The target is a TY-Chap domain-containing protein from Nocardia.

Target sequence: MDTLGTLVERTLERTLVGYDRRAVIASVDTPSQYVQWRTFGRSEIPDGLSVEVSDPGRLSRTRWWRRRAEDGALPALPLTEDQVATLAHLGFRRGRPGYRCDVAVATTDHDQVADLLVIVLQDVLDVTHPVQVTVEVF

Starting binder sequence: MDEYFEFLKEFLRGFPPEVRDAAIKLYEKLKRKSQENGGLSEEQIFYVVLHEADDYEDELEELQ

Predicted starting complex, target first:
């Protein structure tokens, strides 16, 4: 039986082979909620990961919601105050479209990066099992 | 009929052409990969791409 940890480790390994690689682990039940990361660096071995947690309430609210205000058409589930507090405790900061944390790969063991990603999935997004998510690397 | 792609195009009307074009290409790329691998749903792709469009627009604003 695959675990969430195994899923995260395999996905992480698929991105750590180069810079500017990206992965998304997205909730099946709540499609607006996902964790994403992008590798970055100046060499063929990435310097780090930019990890982002989606928050539909953080999308360009004035543009997005003004255009849709008359329709009310797209349900978006913003992160709750408790979810945001948990992200802040984990070291995430508010980005414009969501919450972001940069992780230095050269100074952080890959297992520690995977552990962070699992904690985000479990404690913020209520994902405890691989069947709850869809994964894409691009 | 891809309802989420139509929603995406509607939301992108107010974005700069560079952002709109990049977002449409990303949507098409992710949809193609999803059809090949059984990955993200169209709704999941929509939210990922919309977040990326916002981020790219911010980057362009910083350059100007």
């Amino acid at each position: 039986m695959d675990t969430l940890g195994t899923l995260v480790e395999r996905t992480l390994e698929r991105t750590l082979v180069g810079y500017d690689r990206r992965a998304v682990i997205a909730s099946v039940d709540t499609p607006s909620q996902y964790v994403q990361w992008r590798t970055f660096g100046r060499s063929e071995i990435p310097d780090g990961l930019s990890v982002e947690v989606s928050d539909p309430g953080r999308l360009s609210r004035t543009r997005w919601w003004r255009r849709r205000a008359e329709d009310g058409a797209l349900p978006a589930l913003p992160l709750t105050e408790d979810q945001v507090a948990t992200l802040a405790h984990l070291g995430f900061r508010r980005g414009r479209p969501g919450y972001r944390c940069d992780v230095a790969v050269a100074t952080t063991d890959h297992d520690q990066v995977a552990d962070l990603l699992v904690i985000v999935l479990q404690d913020v997004l209520d994902v405890t099992h691989p069947v709850q998510v869809t994964v894409e690397v691009f | 009929m891809d309802e989420y792609f139509e929603f995406l195009k509607e939301f992108l009307r107010g974005f700069p052409p560079e952002v709109r074009d990049a977002a449409i290409k990303l949507y098409e790329k992710l949809k193609r990969k999803s059809q090949e691998n059984g990955g993200l749903s169209e709704e999941q792709i929509f939210y990922v791409v919309l977040h990326e469009a916002d981020d790219y627009e911010d980057e362009l604003e910083e350059l100007q």

Every structure and effect described here comes from comparing computed models, and none is measured.

## Step 1: E52->V

Claim: with E52->V in helix 3, the binder is predicted to outdo the baseline, the best design so far (here, the starting sequence). Agree or disagree?

Prediction: Disagree; it binds far worse. Binder E52 forms salt bridges with target R22 and R38 and a hydrogen bond with Q36. Valine can offer neither, which probably explains why the variant has no reliable placement on the target.

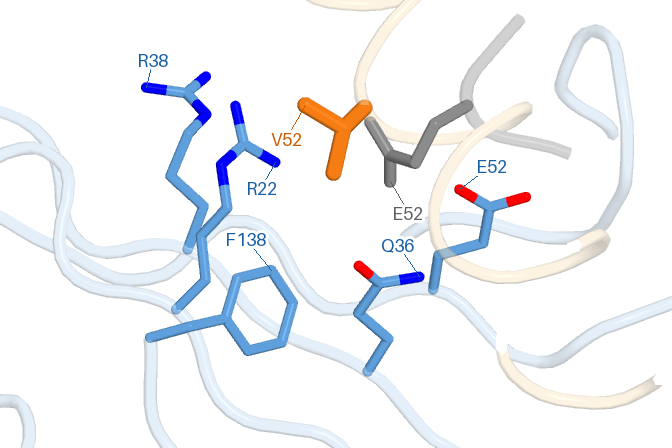
E52->V near target R22, Q36 and R38, with the old side chain gray, the new one orange and target residues blue. Dashes in these pictures mark polar contacts in a single prediction; the description keeps to bonds found in a majority of the models.

## Step 2: Q44->M

Does Q44->M in helix 3 leave predicted binding increased, decreased or unchanged?

Prediction: Greatly decreased. Binder Q44 lies against target A26 and P31 and hydrogen-bonds to the backbone of S27. With methionine the docking becomes uncertain, suggesting that a similar length cannot make up for the lost amide.

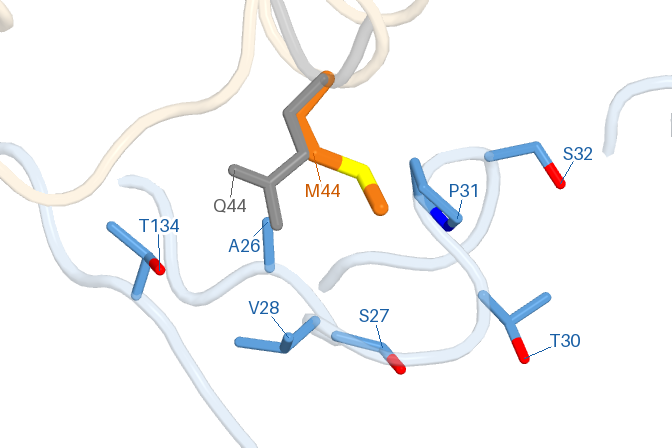
Q44->M, laid onto the earlier design's pose, near target A26, S27 and P31.

## Step 3: L50->K

Is the binder expected to be worse than the baseline after L50->K in helix 3?

Prediction: Yes, it binds much worse. Binder L50 makes a hydrophobic contact with target L59. Lysine yields no dependable complex, perhaps because its charge is costly to bury there.

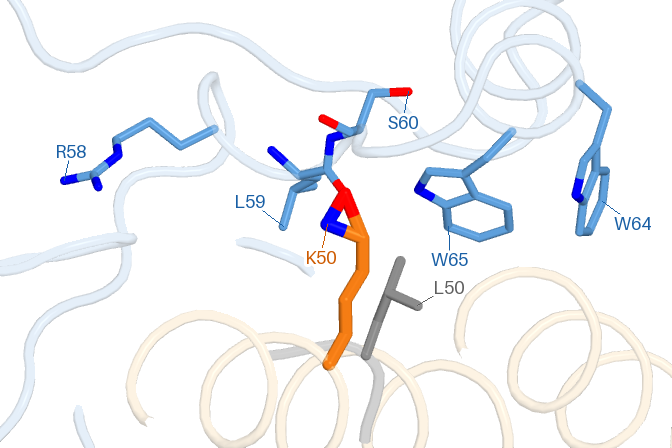
L50->K near target L59, W64 and W65.

## Step 4: E52->K

Claim: the E52->K variant is a better predicted binder than the baseline. Agree or disagree?

Prediction: Disagree; it binds far worse. The binder glutamate that pairs with target R22 and R38 gives way to a positive side chain, and no clear binding mode remains. The arginines likely repel the lysine.

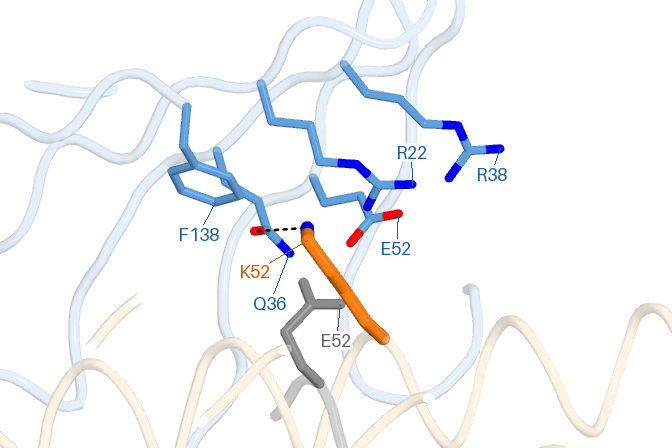
E52->K near target R22, Q36 and R38.

## Step 5: Y47->N

Is modelled binding increased, decreased or unchanged by Y47->N in helix 3?

Prediction: Sharply decreased. Binder Y47 nestles against target P31, S32 and A76 and hydrogen-bonds to the backbone of P75. The asparagine variant cannot be placed with confidence, plausibly for want of the ring's broad surface.

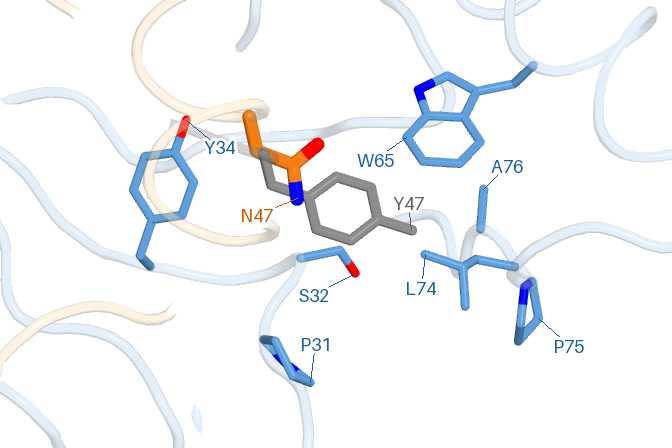
Y47->N near target P31, S32, P75 and A76.

## Step 6: L26->A

Does L26->A in helix 2 make a worse predicted binder than the baseline?

Prediction: Yes, it binds worse. Binder L26 rests on target F138, whereas alanine keeps no lasting contact. New contacts from binder L40 to target V24 and binder D55 to target P97 apparently do not compensate.

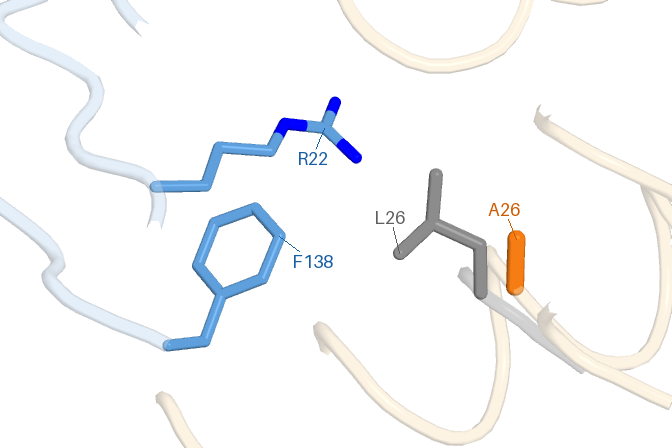
L26->A near target R22 and F138.

## Step 7: H51->F

Claim: H51->F in helix 3 improves on the baseline's predicted binding. Agree or disagree?

Prediction: Disagree; it's about equal, so the baseline stays. Binder H51 touches target Y34, S54, L59 and P97, with hydrogen bonds to Y34 and the D55 backbone. Phenylalanine loses those bonds but keeps the packing and extends it to target D55 and P56, possibly an even trade. Binder L50 also loses touch with target L59.

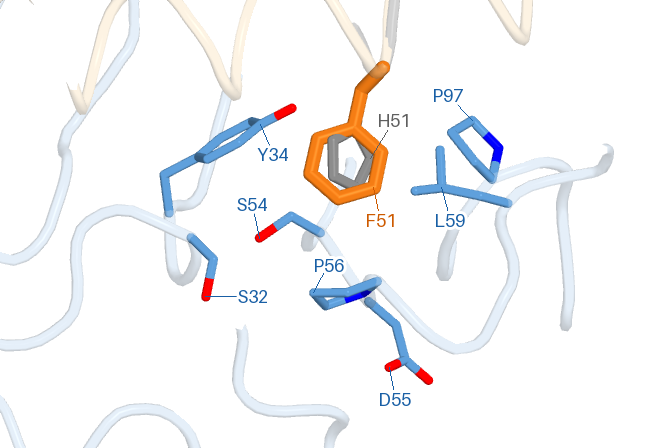
H51->F near target Y34, D55, P56 and P97.

## Step 8: E57->D

After E57->D in helix 3, is computed binding increased, decreased or unchanged?

Prediction: Essentially unchanged, and the replacement is not kept. Neither side chain steadily engages the target in this comparison, so shortening it presumably matters little.

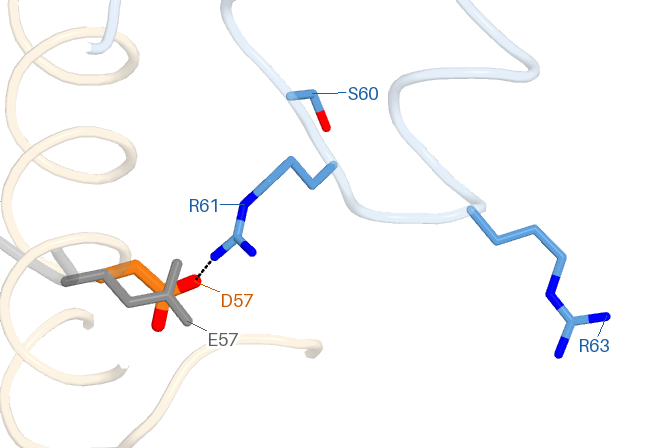
E57->D near target S60, R61 and R63.

## Step 9: L30->K

Is the binder predicted to fall below the baseline after L30->K in helix 2?

Prediction: Yes, it binds worse. Lysine still meets target F138, as leucine does, but binder L26, K33 and V48 lose their packing against target F138, E136 and V24, respectively. That disturbance seems to outweigh the gains, which include hydrogen bonds from binder S34 and the L40 backbone to target E136.

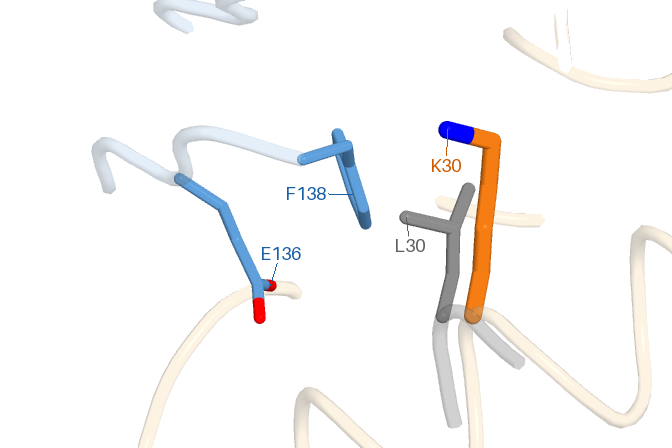
L30->K near target E136 and F138.

## Step 10: D58->A

Claim: D58->A in helix 3 gives a better modelled binder than the baseline. Agree or disagree?

Prediction: Agree, it binds better and becomes the baseline. Alanine gives up the aspartate's salt bridge to target R96 but still lies against that residue. Meanwhile binder F11 and F15 gain contact with target R61, which also hydrogen-bonds to the binder's G14 backbone. The benefit may therefore be indirect.

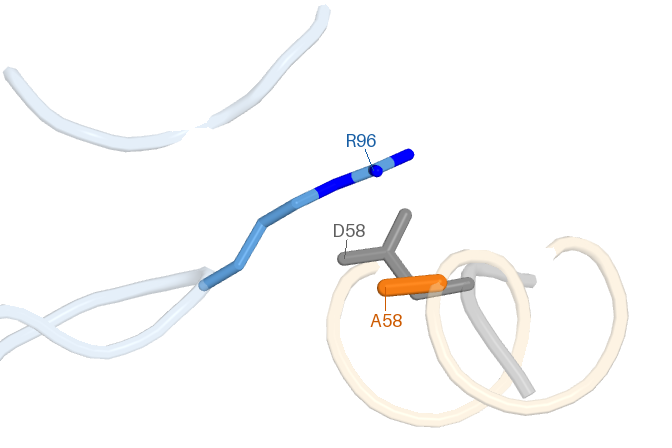
D58->A beside target R96.

## Step 11: V48->R

With V48->R added in helix 3, is predicted binding increased, decreased or unchanged?

Prediction: Greatly decreased. Binder V48 fits against target V24 and Y34. Arginine leaves the binder's position in doubt, probably being too long and too charged for this hydrophobic spot on the target's strands.

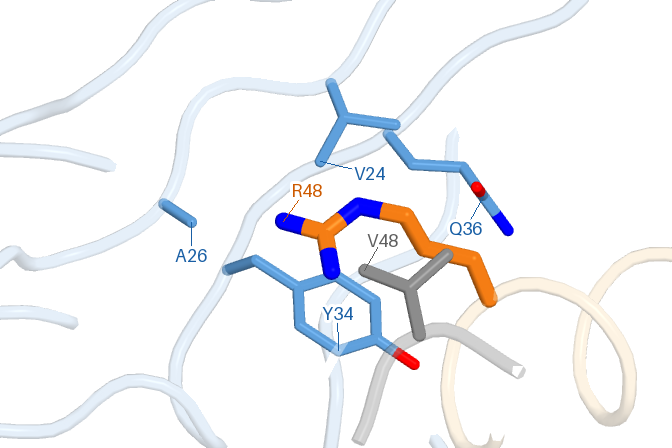
V48->R near target V24, A26 and Y34.

## Step 12: K33->H

Is the binder expected to be worse than the baseline after K33->H in helix 2?

Prediction: Yes, it binds far worse. Binder K33 lies along target E136 and F138 and forms a salt bridge with E136. Histidine only grazes target E136 and V137. Lysine's reach and charge appear to be missed, even though binder S34 gains a hydrogen bond to target E136.

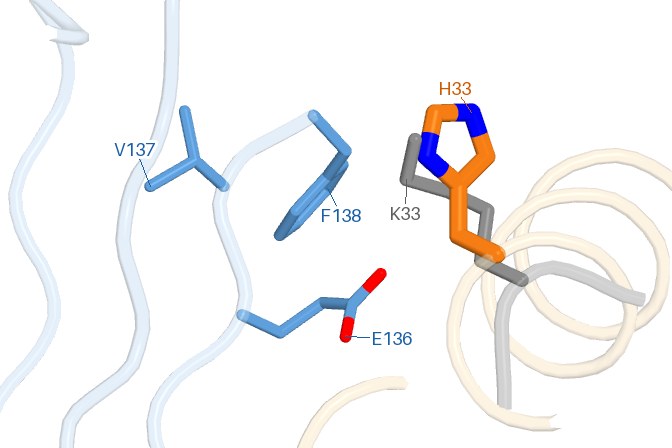
K33->H near target E136, V137 and F138.

## Step 13: F46->E

Claim: with F46->E in helix 3, predicted binding beats the baseline. Agree or disagree?

Prediction: Disagree; it binds much worse. Binder F46 leans on target L74, and the glutamate variant finds no convincing fit. A carboxylate is likely a poor partner for that nonpolar side chain.

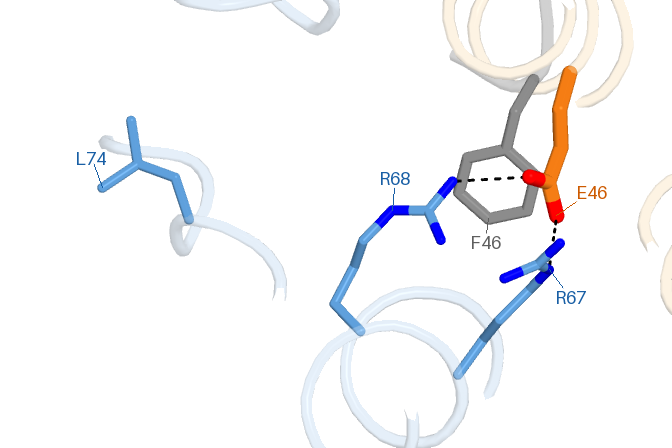
F46->E near target R67, R68 and L74.

## Step 14: E52->D

Does E52->D leave modelled binding increased, decreased or unchanged?

Prediction: Increased, so the baseline now carries E52->D/D58->A. Aspartate retains the salt bridges to target R22 and R38, consistent with a need for the negative charge that valine and lysine lack. Binder F11 loses contact with target W64. The contacts do not explain why the shorter acid does better.

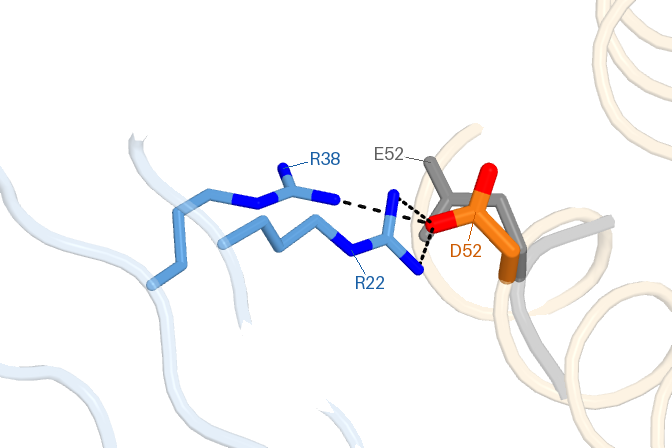
E52->D beside target R22 and R38.

## Step 15: Y47->F

Does Y47->F make a worse predicted binder than the baseline?

Prediction: No, it binds about the same, and tyrosine stays. Phenylalanine still meets target P31, S32 and A76, but loses the W65 contact and the hydrogen bond to the P75 backbone. Binder F11 regains target W64. Set beside the asparagine result, this suggests that the ring matters more than the hydroxyl.

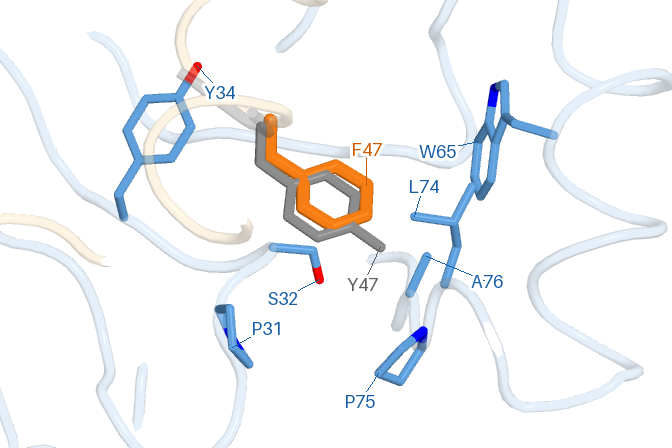
Y47->F near target P31, S32, W65, P75 and A76.

## Step 16: E43->F

Claim: E43->F in helix 3 is predicted to bind better than the baseline. Agree or disagree?

Prediction: Disagree; it binds far worse. Binder E43 touches target P31, whereas phenylalanine meets target S32, Y34, P56 and W65, and the whole binder shifts. New contacts form, but binder F7, L26 and K33 lose their packing against target L74, F138 and E136, respectively. The bulky ring seems to favor a poorer overall arrangement.

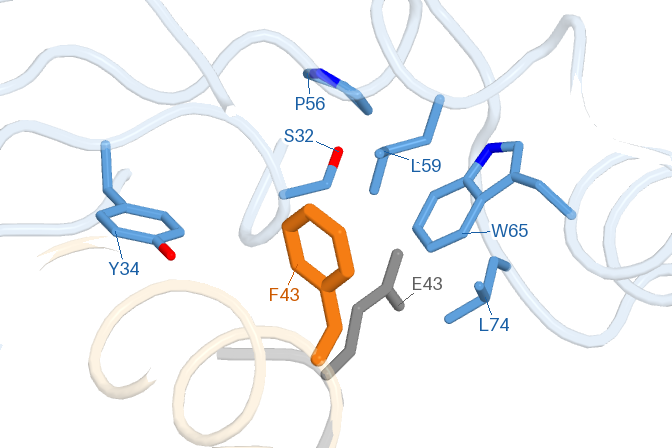
E43->F, with the old binder laid onto the new pose, near target S32, Y34, P56 and W65.

## Step 17: H51->N

Is computed binding increased, decreased or unchanged by H51->N?

Prediction: Decreased. Asparagine keeps the hydrogen bond to target Y34 and still touches P97, but loses S54, L59 and the D55 backbone. Binder Y47 also loses its bond to target P75. Since phenylalanine is tolerated at binder position 51, filling the space probably counts for more than bonding to target Y34.

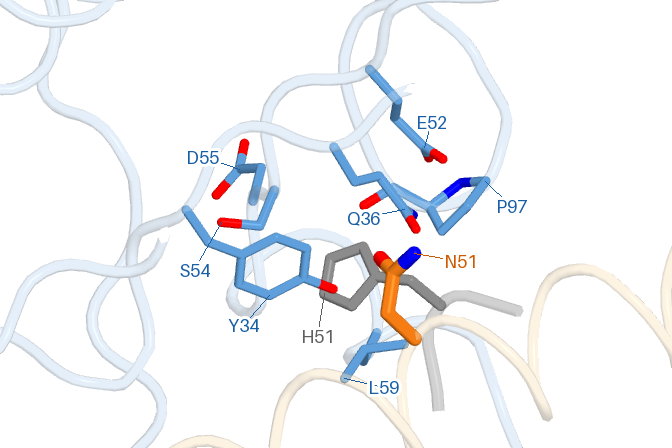
H51->N near target Y34, S54, L59 and P97.

## Step 18: N37->D

Is the binder predicted to be worse than the baseline after N37->D in helix 2?

Prediction: No, it binds about the same, and the baseline stands. Binder N37 has no consistent target contact, while aspartate brings a like charge close to target E136. Added contacts from binder F11 to target W64 and binder K29 to target F138 may offset any repulsion.

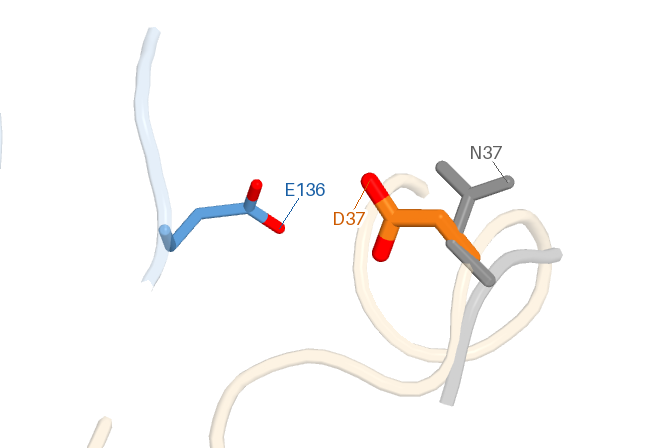
N37->D beside target E136.

## Which design comes out best?

The best design carries E52->D/D58->A and is predicted to bind far better than the start, with a confidently modelled interface.

Final binder sequence: MDEYFEFLKEFLRGFPPEVRDAAIKLYEKLKRKSQENGGLSEEQIFYVVLHDADDYEAELEELQ

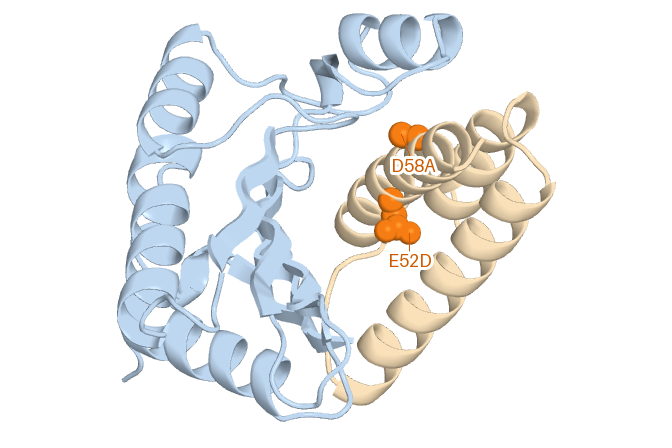
The final complex, with the target pale blue, the binder pale orange and the E52->D/D58->A side chains as orange spheres.

## What does this target want from a binder?

The predictions favor an interface built on binder helix 3, with hydrophobic side chains at 46, 48 and 50 and rings at 47 (tyrosine or phenylalanine) and 51 (histidine or phenylalanine). They also favor glutamine at 44 to bond with the target backbone, and an acid at 52, preferably aspartate, facing target R22 and R38. At binder position 58, alanine is preferred to aspartate despite the lost salt bridge. From helix 2, they favor leucines at 26 and 30 against target F138 and lysine at 33 to pair with target E136.

In the binder, the models argue against putting charges at 30, 46, 48 or 50, shrinking 26, 47 or 51, removing the charge at 33 or 52, and placing a bulky ring at 43.